# Side-chain edits to a minibinder against shikimate kinase

The target was shikimate kinase from Helicobacter anatolicus, an enzyme of the pathway that supplies aromatic amino acids. The binding site comprised two helical segments and an adjoining loop.

Target sequence, possibly one domain of the protein: MCNNLVLIGFMGSGKSTIGKKLSTLLDYKFIDSDCFIEKKEGRKISEIFQTNGEKYFRNLEKEFIQSHRQNSYSVIATGGGMPIYNDITQMGYIIYLKADFNIIQKRIEDSHTRPLFADLNKAYALFLQRQKIYEKTCNLIINANNPLQKILQDIMLQIKTNQNNKS

Starting binder, 78 residues: MSEIMSEEELKKLVEESDDPEKALEILGDNYLEARKKGDEERAERVSKLLNKVMRENLELVEKGFDIMDRVEEELKKQ

Predicted complex (target, then binder):
């Protein structure tokens, strides 16, 4: 098993916030794939979409995945689309931060760091589609409806339990 | 009152303490001191001991992060 922990989940599920804290707790490196791509490109993802289109961005995600497979003792927070358009299994042990749609909405509203969903019906439909893929892709599902500290405790306990309970 | 300790003394505290909550507070004080002095190597090593206490005492994870947040807030008062 790769030493990387890979966080997946819908936007607003807490991947970056939880990932940063988890990496601190483990003495692991923290990598946010969207931030990495933005730094490498020197521009925001929104600018990449507007100028070069979605297909170009998905190629940047593919390049990210290729460069971040193998043991690097990192926590990687992925963009919400990365597991949808790519095979990410080579990047490490995949943890799905599963939260209810209404909890995600509240977190986005409370954070003030992202715009609210422009079309709630489309967002919910996308959420349902992506949830199925996240569940199939992951090695571990974590209840991300809980407070941050509980989520971190659950991840740590489950990682230890899975290591000890291999048949 | 701050108990500033050598790294060897801090390691011994972590290994031998029967009060991990108090160990976290002492580590927090030593982490802040290292940061204020700009001793980044000491600060990193002390933070790793603090993280180790949290990993070994999962019920204290919230307290451990609260201590780190207090350290960052104190440093901003500069």

One target helix presented Lys21, Thr24 and Leu25, followed by Asp27 in the loop. The other presented Gln149, Gln153, Met156 and Leu157. The binder faced them with its third and fourth helices and their connecting loop. Each round applied a set of edits to the running best, initially the starting design. All structures and outcomes here are model predictions, and experiments might show otherwise.

## 1. Positions 54, 58 and 65

Met54 to Arg, Leu58 to Phe and Phe65 to Arg gave a much worse predicted binder. The variant had no reliable placement on the target. Binder Met54 and Phe65 had both rested on target Leu25, with Phe65 also touching Lys21 and Thr24, while Leu58 in the connecting loop lay against Met156 and Leu157. Placing charged arginines against a leucine may have been costly, although the bulkier side chain at 58 could also have contributed.

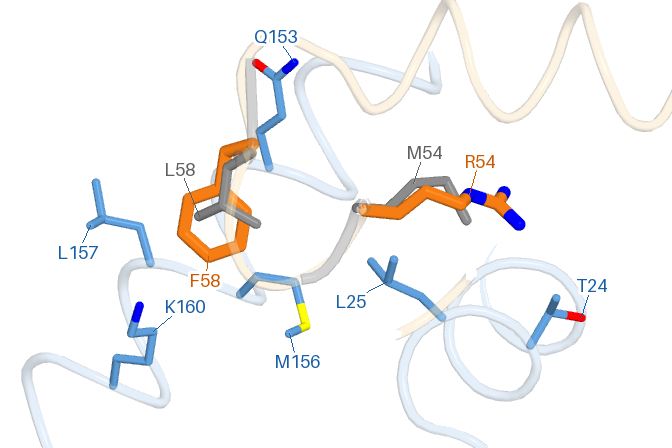
Leu58 to Phe and Met54 to Arg, overlaid on the earlier pose near target Leu25, Met156 and Leu157, with old side chains gray, new ones orange and target residues blue. Dashes in these pictures mark polar contacts in a single prediction; only those that persist from model to model count as bonds in the text.

## 2. Positions 19 and 48

For Asp19 to Glu and Lys48 to Glu, the prediction was a loss in affinity. Binder loop position 19 made no stable contact in either form. Lys48, on the third helix, had grazed target Asp27, whereas the glutamate made no lasting contact. Binder Asn51 lost its hold on Thr24 and Asp27, while Leu58 picked up Lys160 and Val61 picked up Gln153. Repulsion between Glu48 and Asp27 may have shifted the binder.

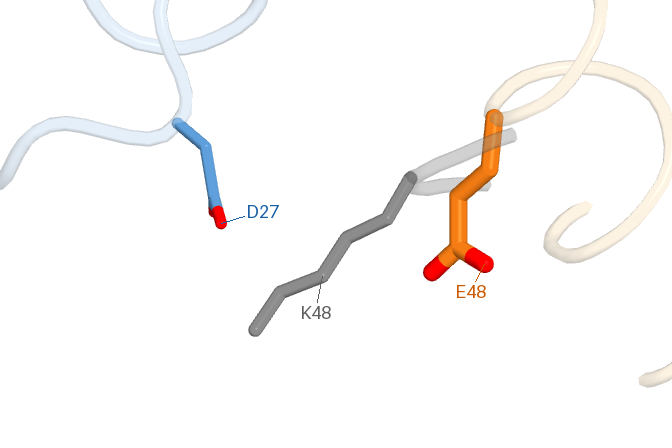
Lys48 to Glu, shown with target Asp27.

## 3. Positions 48, 51 and 55

The variant with Lys48 to Pro, Asn51 to Asp and Arg55 to Pro was predicted to lose much of its affinity. Its position on the target was unresolved. Binder Asn51 had hydrogen-bonded to target Asp27 and the Thr24 backbone. Arg55 had formed a salt bridge with Asp27, hydrogen-bonded to the Leu25 backbone and packed against Leu25 and Met156. The prolines could have disrupted the third helix, and Asp51 would have brought a like charge toward Asp27.

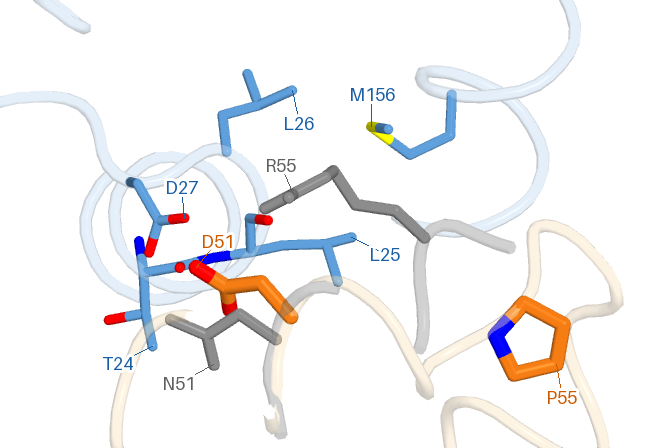
Asn51 to Asp and Arg55 to Pro, overlaid on the earlier pose near target Thr24, Leu25, Asp27 and Met156.

## 4. Positions 51, 61 and 62

Carrying Asn51 to Gln, Val61 to Thr and Glu62 to Trp, the binder formed a weaker modelled interaction than the running best. Gln51 kept the hydrogen bond to the target Thr24 backbone but lost the packing there and the bond to Asp27. The Asp27 salt bridge passed from binder Arg55 to Lys48. On the fourth helix, Thr61 still touched Leu25, and Trp62 extended beyond Gln149 to Lys21, Leu148 and Leu152. That added surface apparently did not offset the altered polar network or the more polar residue beside Leu25.

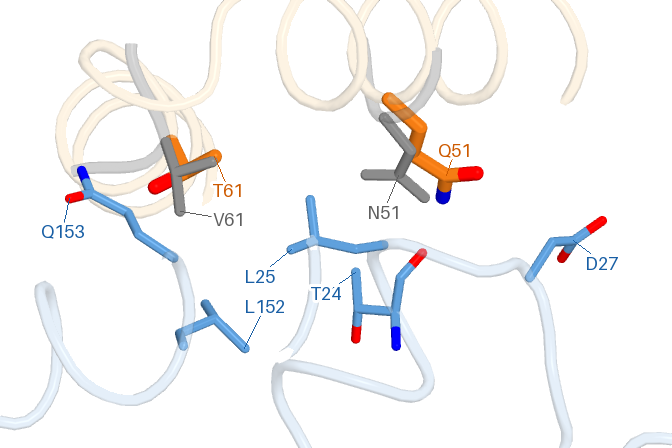
Asn51 to Gln and Val61 to Thr, shown with target Thr24, Leu25 and Asp27.

## 5. Positions 54, 61 and 68

Met54 to Trp, Val61 to Gly and Met68 to Tyr made a far poorer binder in the prediction. No dependable binding pose emerged. Binder Met54 and Val61 had both contacted target Leu25, and Met68, on the fourth helix, had contacted Thr24. Tryptophan may have crowded Leu25, while glycine removed a packing side chain and could have loosened the helix.

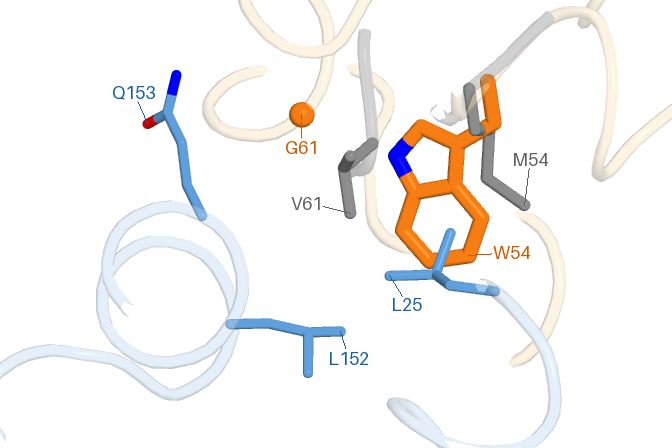
Val61 to Gly and Met54 to Trp, shown with target Leu25, Leu152 and Gln153.

## 6. Positions 48 and 69

For Lys48 to Asn and Asp69 to Tyr, the calculation pointed to a large loss in affinity. The binder could not be placed with confidence. Its Lys48 had only brushed target Asp27, and Asp69, on the fourth helix, had no consistent partner. Losing a positive charge near Asp27 may have mattered, but these sparse contacts did not explain the size of the effect.

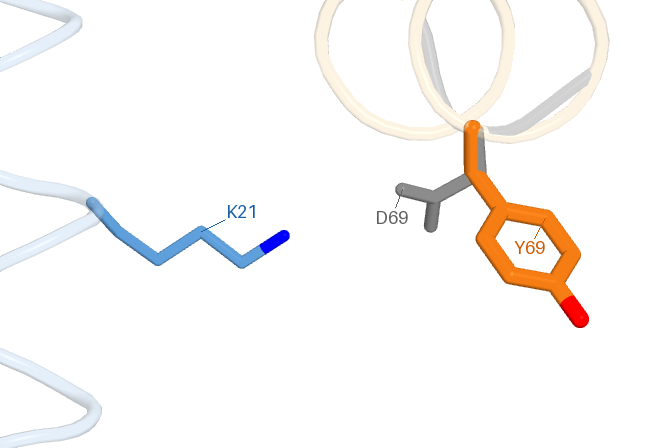
Asp69 to Tyr, overlaid on the earlier pose with target Lys21.

## 7. Positions 51 and 62

The variant with Asn51 to Arg and Glu62 to Tyr was expected to keep roughly the affinity of the running best, which stayed in place. Binder Arg51 preserved the contacts with target Thr24 and formed a salt bridge with Asp27. However, Arg55 lost its own bridge, and binder Glu44 came near the like-charged Asp27. Tyr62 lay against Gln149, as the glutamate had. The result suggested that the salt bridge had simply changed hands.

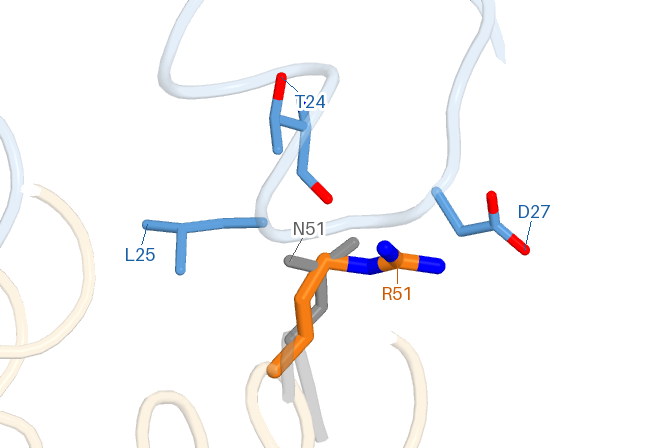
Asn51 to Arg, shown with target Thr24, Leu25 and Asp27.

## 8. Positions 48, 56 and 59

With Lys48 to Arg, Glu56 to Asp and Glu59 to Asp, the computed interaction was stronger than that of the running best. Binder Arg48 packed against target Asp27, which the lysine had scarcely reached. Position 56, on the third helix, remained without a stable contact, and loop position 59 still only grazed Gln153. Arginine's broad, positive end group offered a plausible explanation, but its effect was not isolated. All three edits were carried forward.

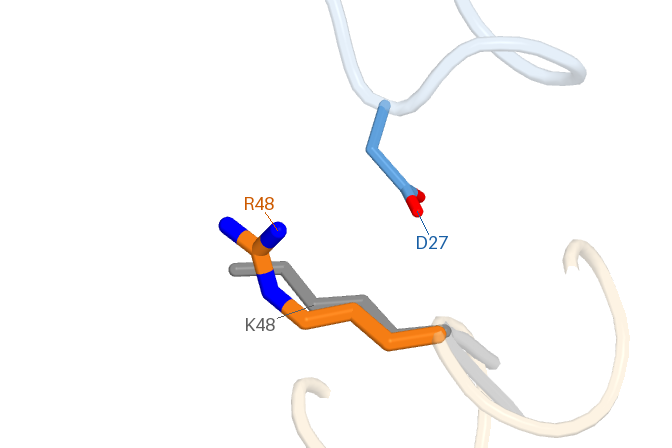
Lys48 to Arg, shown with target Asp27.

## 9. Positions 55 and 59

Arg55 to Phe and Asp59 to Lys yielded a much weaker predicted binder. The complex had no well-defined arrangement. Phenylalanine could supply neither the salt bridge to target Asp27 nor the hydrogen bond to the Leu25 backbone that binder Arg55 had made. This seemed the likelier cause, since Asp59 had only skimmed Gln153, although the charge reversal there could not be excluded.

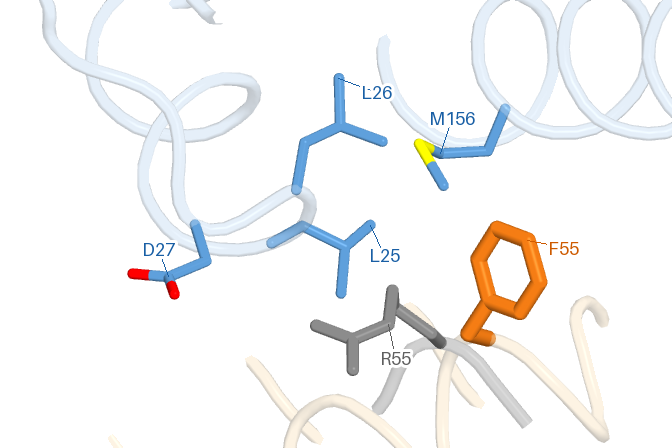
Arg55 to Phe, shown with target Leu25, Leu26, Asp27 and Met156.

## 10. Positions 54 and 61

For Met54 to Trp and Val61 to Ile, the model indicated a steep fall in affinity. It found no convincing pose. Both original binder residues had packed against target Leu25, and both replacements were larger. Trp54 had also appeared in round 5, consistent with limited room for a rigid ring there, but neither round tested it alone.

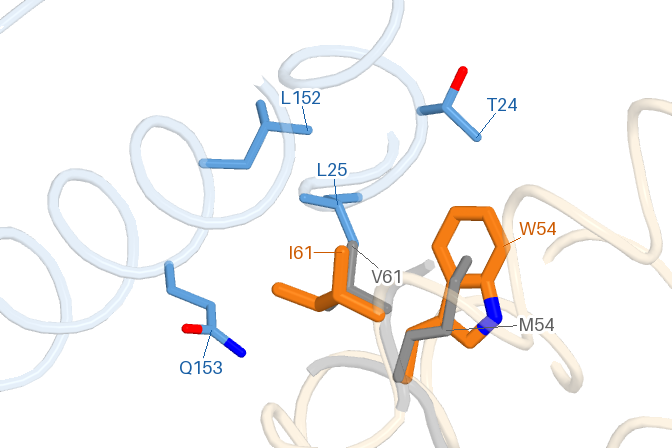
Val61 to Ile and Met54 to Trp, shown with target Leu25, Leu152 and Gln153.

## 11. Positions 20, 56 and 65

The variant with Pro20 to Ser, Asp56 to Lys and Phe65 to Tyr was predicted to lose affinity sharply. Its placement was uncertain. Binder Pro20, in the second helix, and Asp56 had no regular target contacts, whereas Phe65 had covered target Lys21, Thr24 and Leu25. Tyrosine may have buried a hydroxyl without a partner, though the other edits could have acted through the binder's fold or charge.

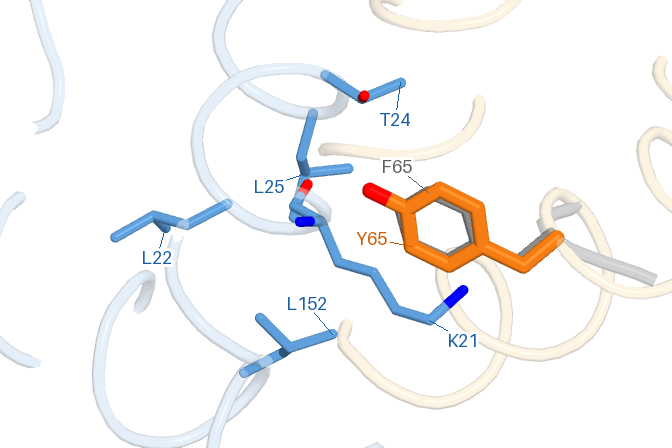
Phe65 to Tyr, overlaid on the earlier pose near target Lys21, Thr24 and Leu25.

## 12. Positions 48 and 62

Carrying Arg48 to Tyr and Glu62 to Leu, the binder formed a far weaker modelled interaction than the running best. Tyr48 made only marginal contact with target Asp27, which also lost its hydrogen bond from binder Asn51 and its salt bridge with Arg55. Leu62 touched Leu148 as well as Gln149, and Leu58 gained packing against Gln153. As in round 4, extra packing did not appear to compensate for disturbance around Asp27.

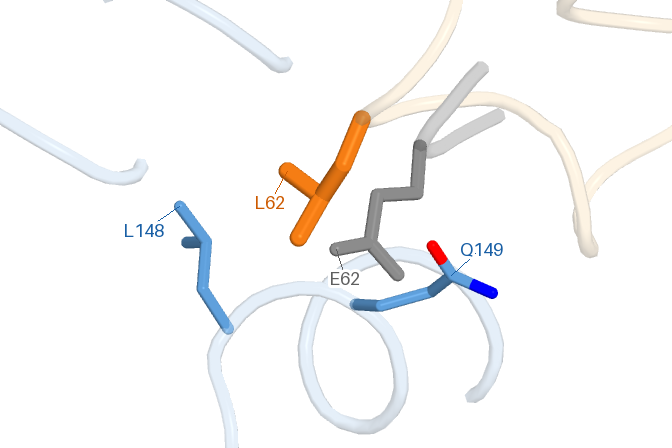
Glu62 to Leu, shown with target Leu148 and Gln149.

## 13. Positions 62 and 68

Glu62 to Asp and Met68 to Leu gave a better predicted binder. Its Asp62 stayed against target Gln149, Leu68 largely withdrew from Thr24, and Leu58 gained packing against Gln153. Shorter side chains may have let the fourth helix settle more comfortably, but the contacts gave no clear explanation. Both edits entered the running best, in which Arg48 also formed a salt bridge with Asp27.

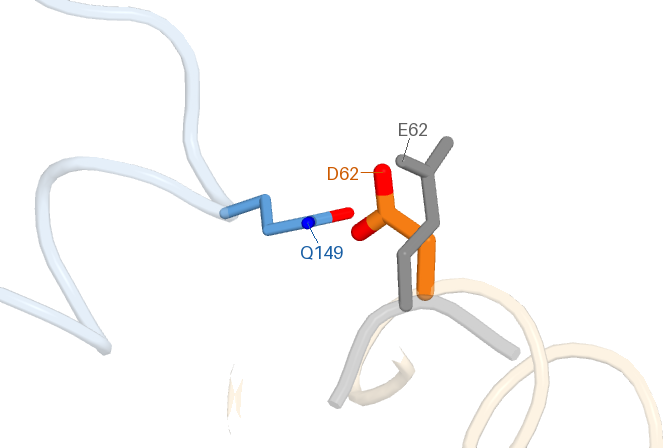
Glu62 to Asp, shown with target Gln149.

## 14. Positions 48, 51 and 54

For Arg48 to Trp, Asn51 to Tyr and Met54 to Gly, the forecast was a large drop in affinity. No trustworthy pose was obtained. Aromatic rings replaced binder residues that had bonded to target Asp27 and Thr24, and glycine removed the side chain resting on Leu25. Any of these changes could have undermined the third helix's hold.

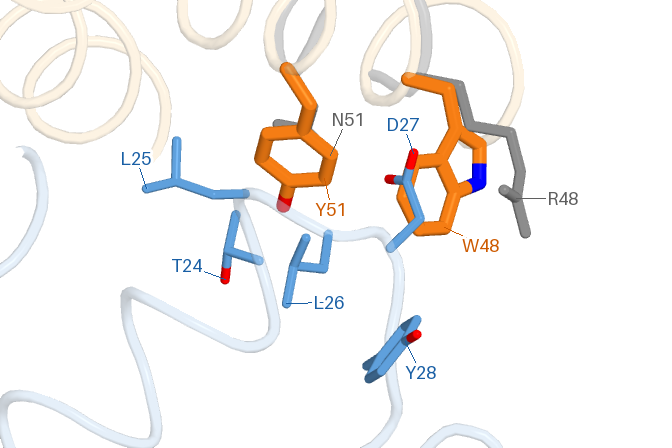
Asn51 to Tyr and Arg48 to Trp, overlaid on the earlier pose near target Thr24, Leu25 and Asp27.

## 15. Positions 17 and 61

The variant with Ser17 to Gly and Val61 to Ile was predicted to gain affinity. Binder loop position 17 made no stable target contact before or after. Ile61 kept the contact with target Leu25 and also reached Leu152 and Gln153. Binder Arg55 gained packing against Leu26, while Leu58 gave up its packing against Gln153. Isoleucine's extra carbon probably filled space between the target helices, although Gly17 may have contributed. Its tolerance here also pointed toward Trp54 as the difficulty in round 10. Both edits were kept.

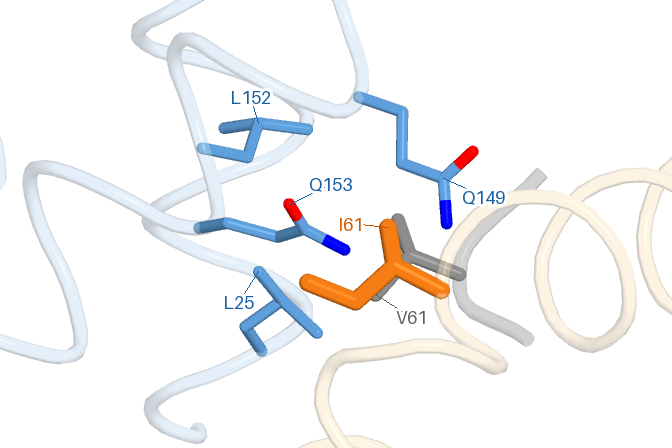
Val61 to Ile, shown with target Leu25, Leu152 and Gln153.

## Final design and site preferences

The round 15 design was the best overall, with a confidently modelled interface and much better predicted binding than the start. It combined the edits from rounds 8, 13 and 15.

Final binder: MSEIMSEEELKKLVEEGDDPEKALEILGDNYLEARKKGDEERAERVSRLLNKVMRDNLDLIDKGFDILDRVEEELKKQ

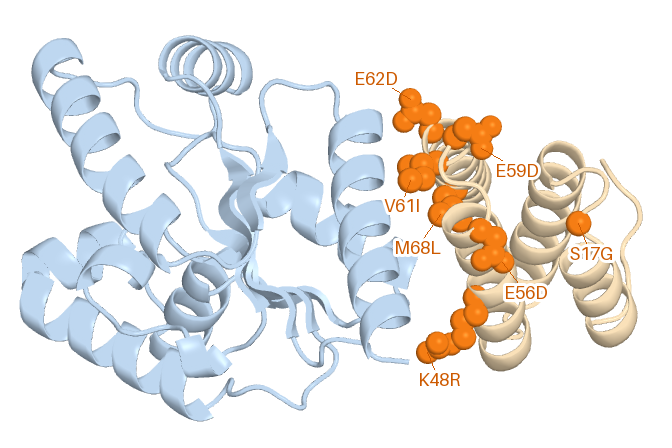
The final complex, with the target pale blue, the binder pale orange and side chains that differ from the start as orange spheres.

Because edits came in groups, individual preferences remained inferences. Around target Asp27, the predictions favored positive charges and hydrogen-bond donors: binder Arg48 and Arg55 for salt bridges, and Asn51 to link Asp27 with the Thr24 backbone. Around target Leu25, they favored nonpolar side chains of fitting size: Met54, Phe65 and Ile61, the last reaching across to Leu152. On the other target helix, they favored Leu58 against Met156 and Leu157 and a short Asp62 beside Gln149, supported by hydrogen bonds from the binder's backbone at 55, 58 and 59.

The predictions disfavored replacing the positive charge at binder position 48 or 55, placing prolines in the third helix, and putting glycine, polar groups or tryptophan against target Leu25. Larger side chains at 62 brought no evident benefit, and designs that kept the bonds to Asp27 intact alongside close nonpolar packing fared best.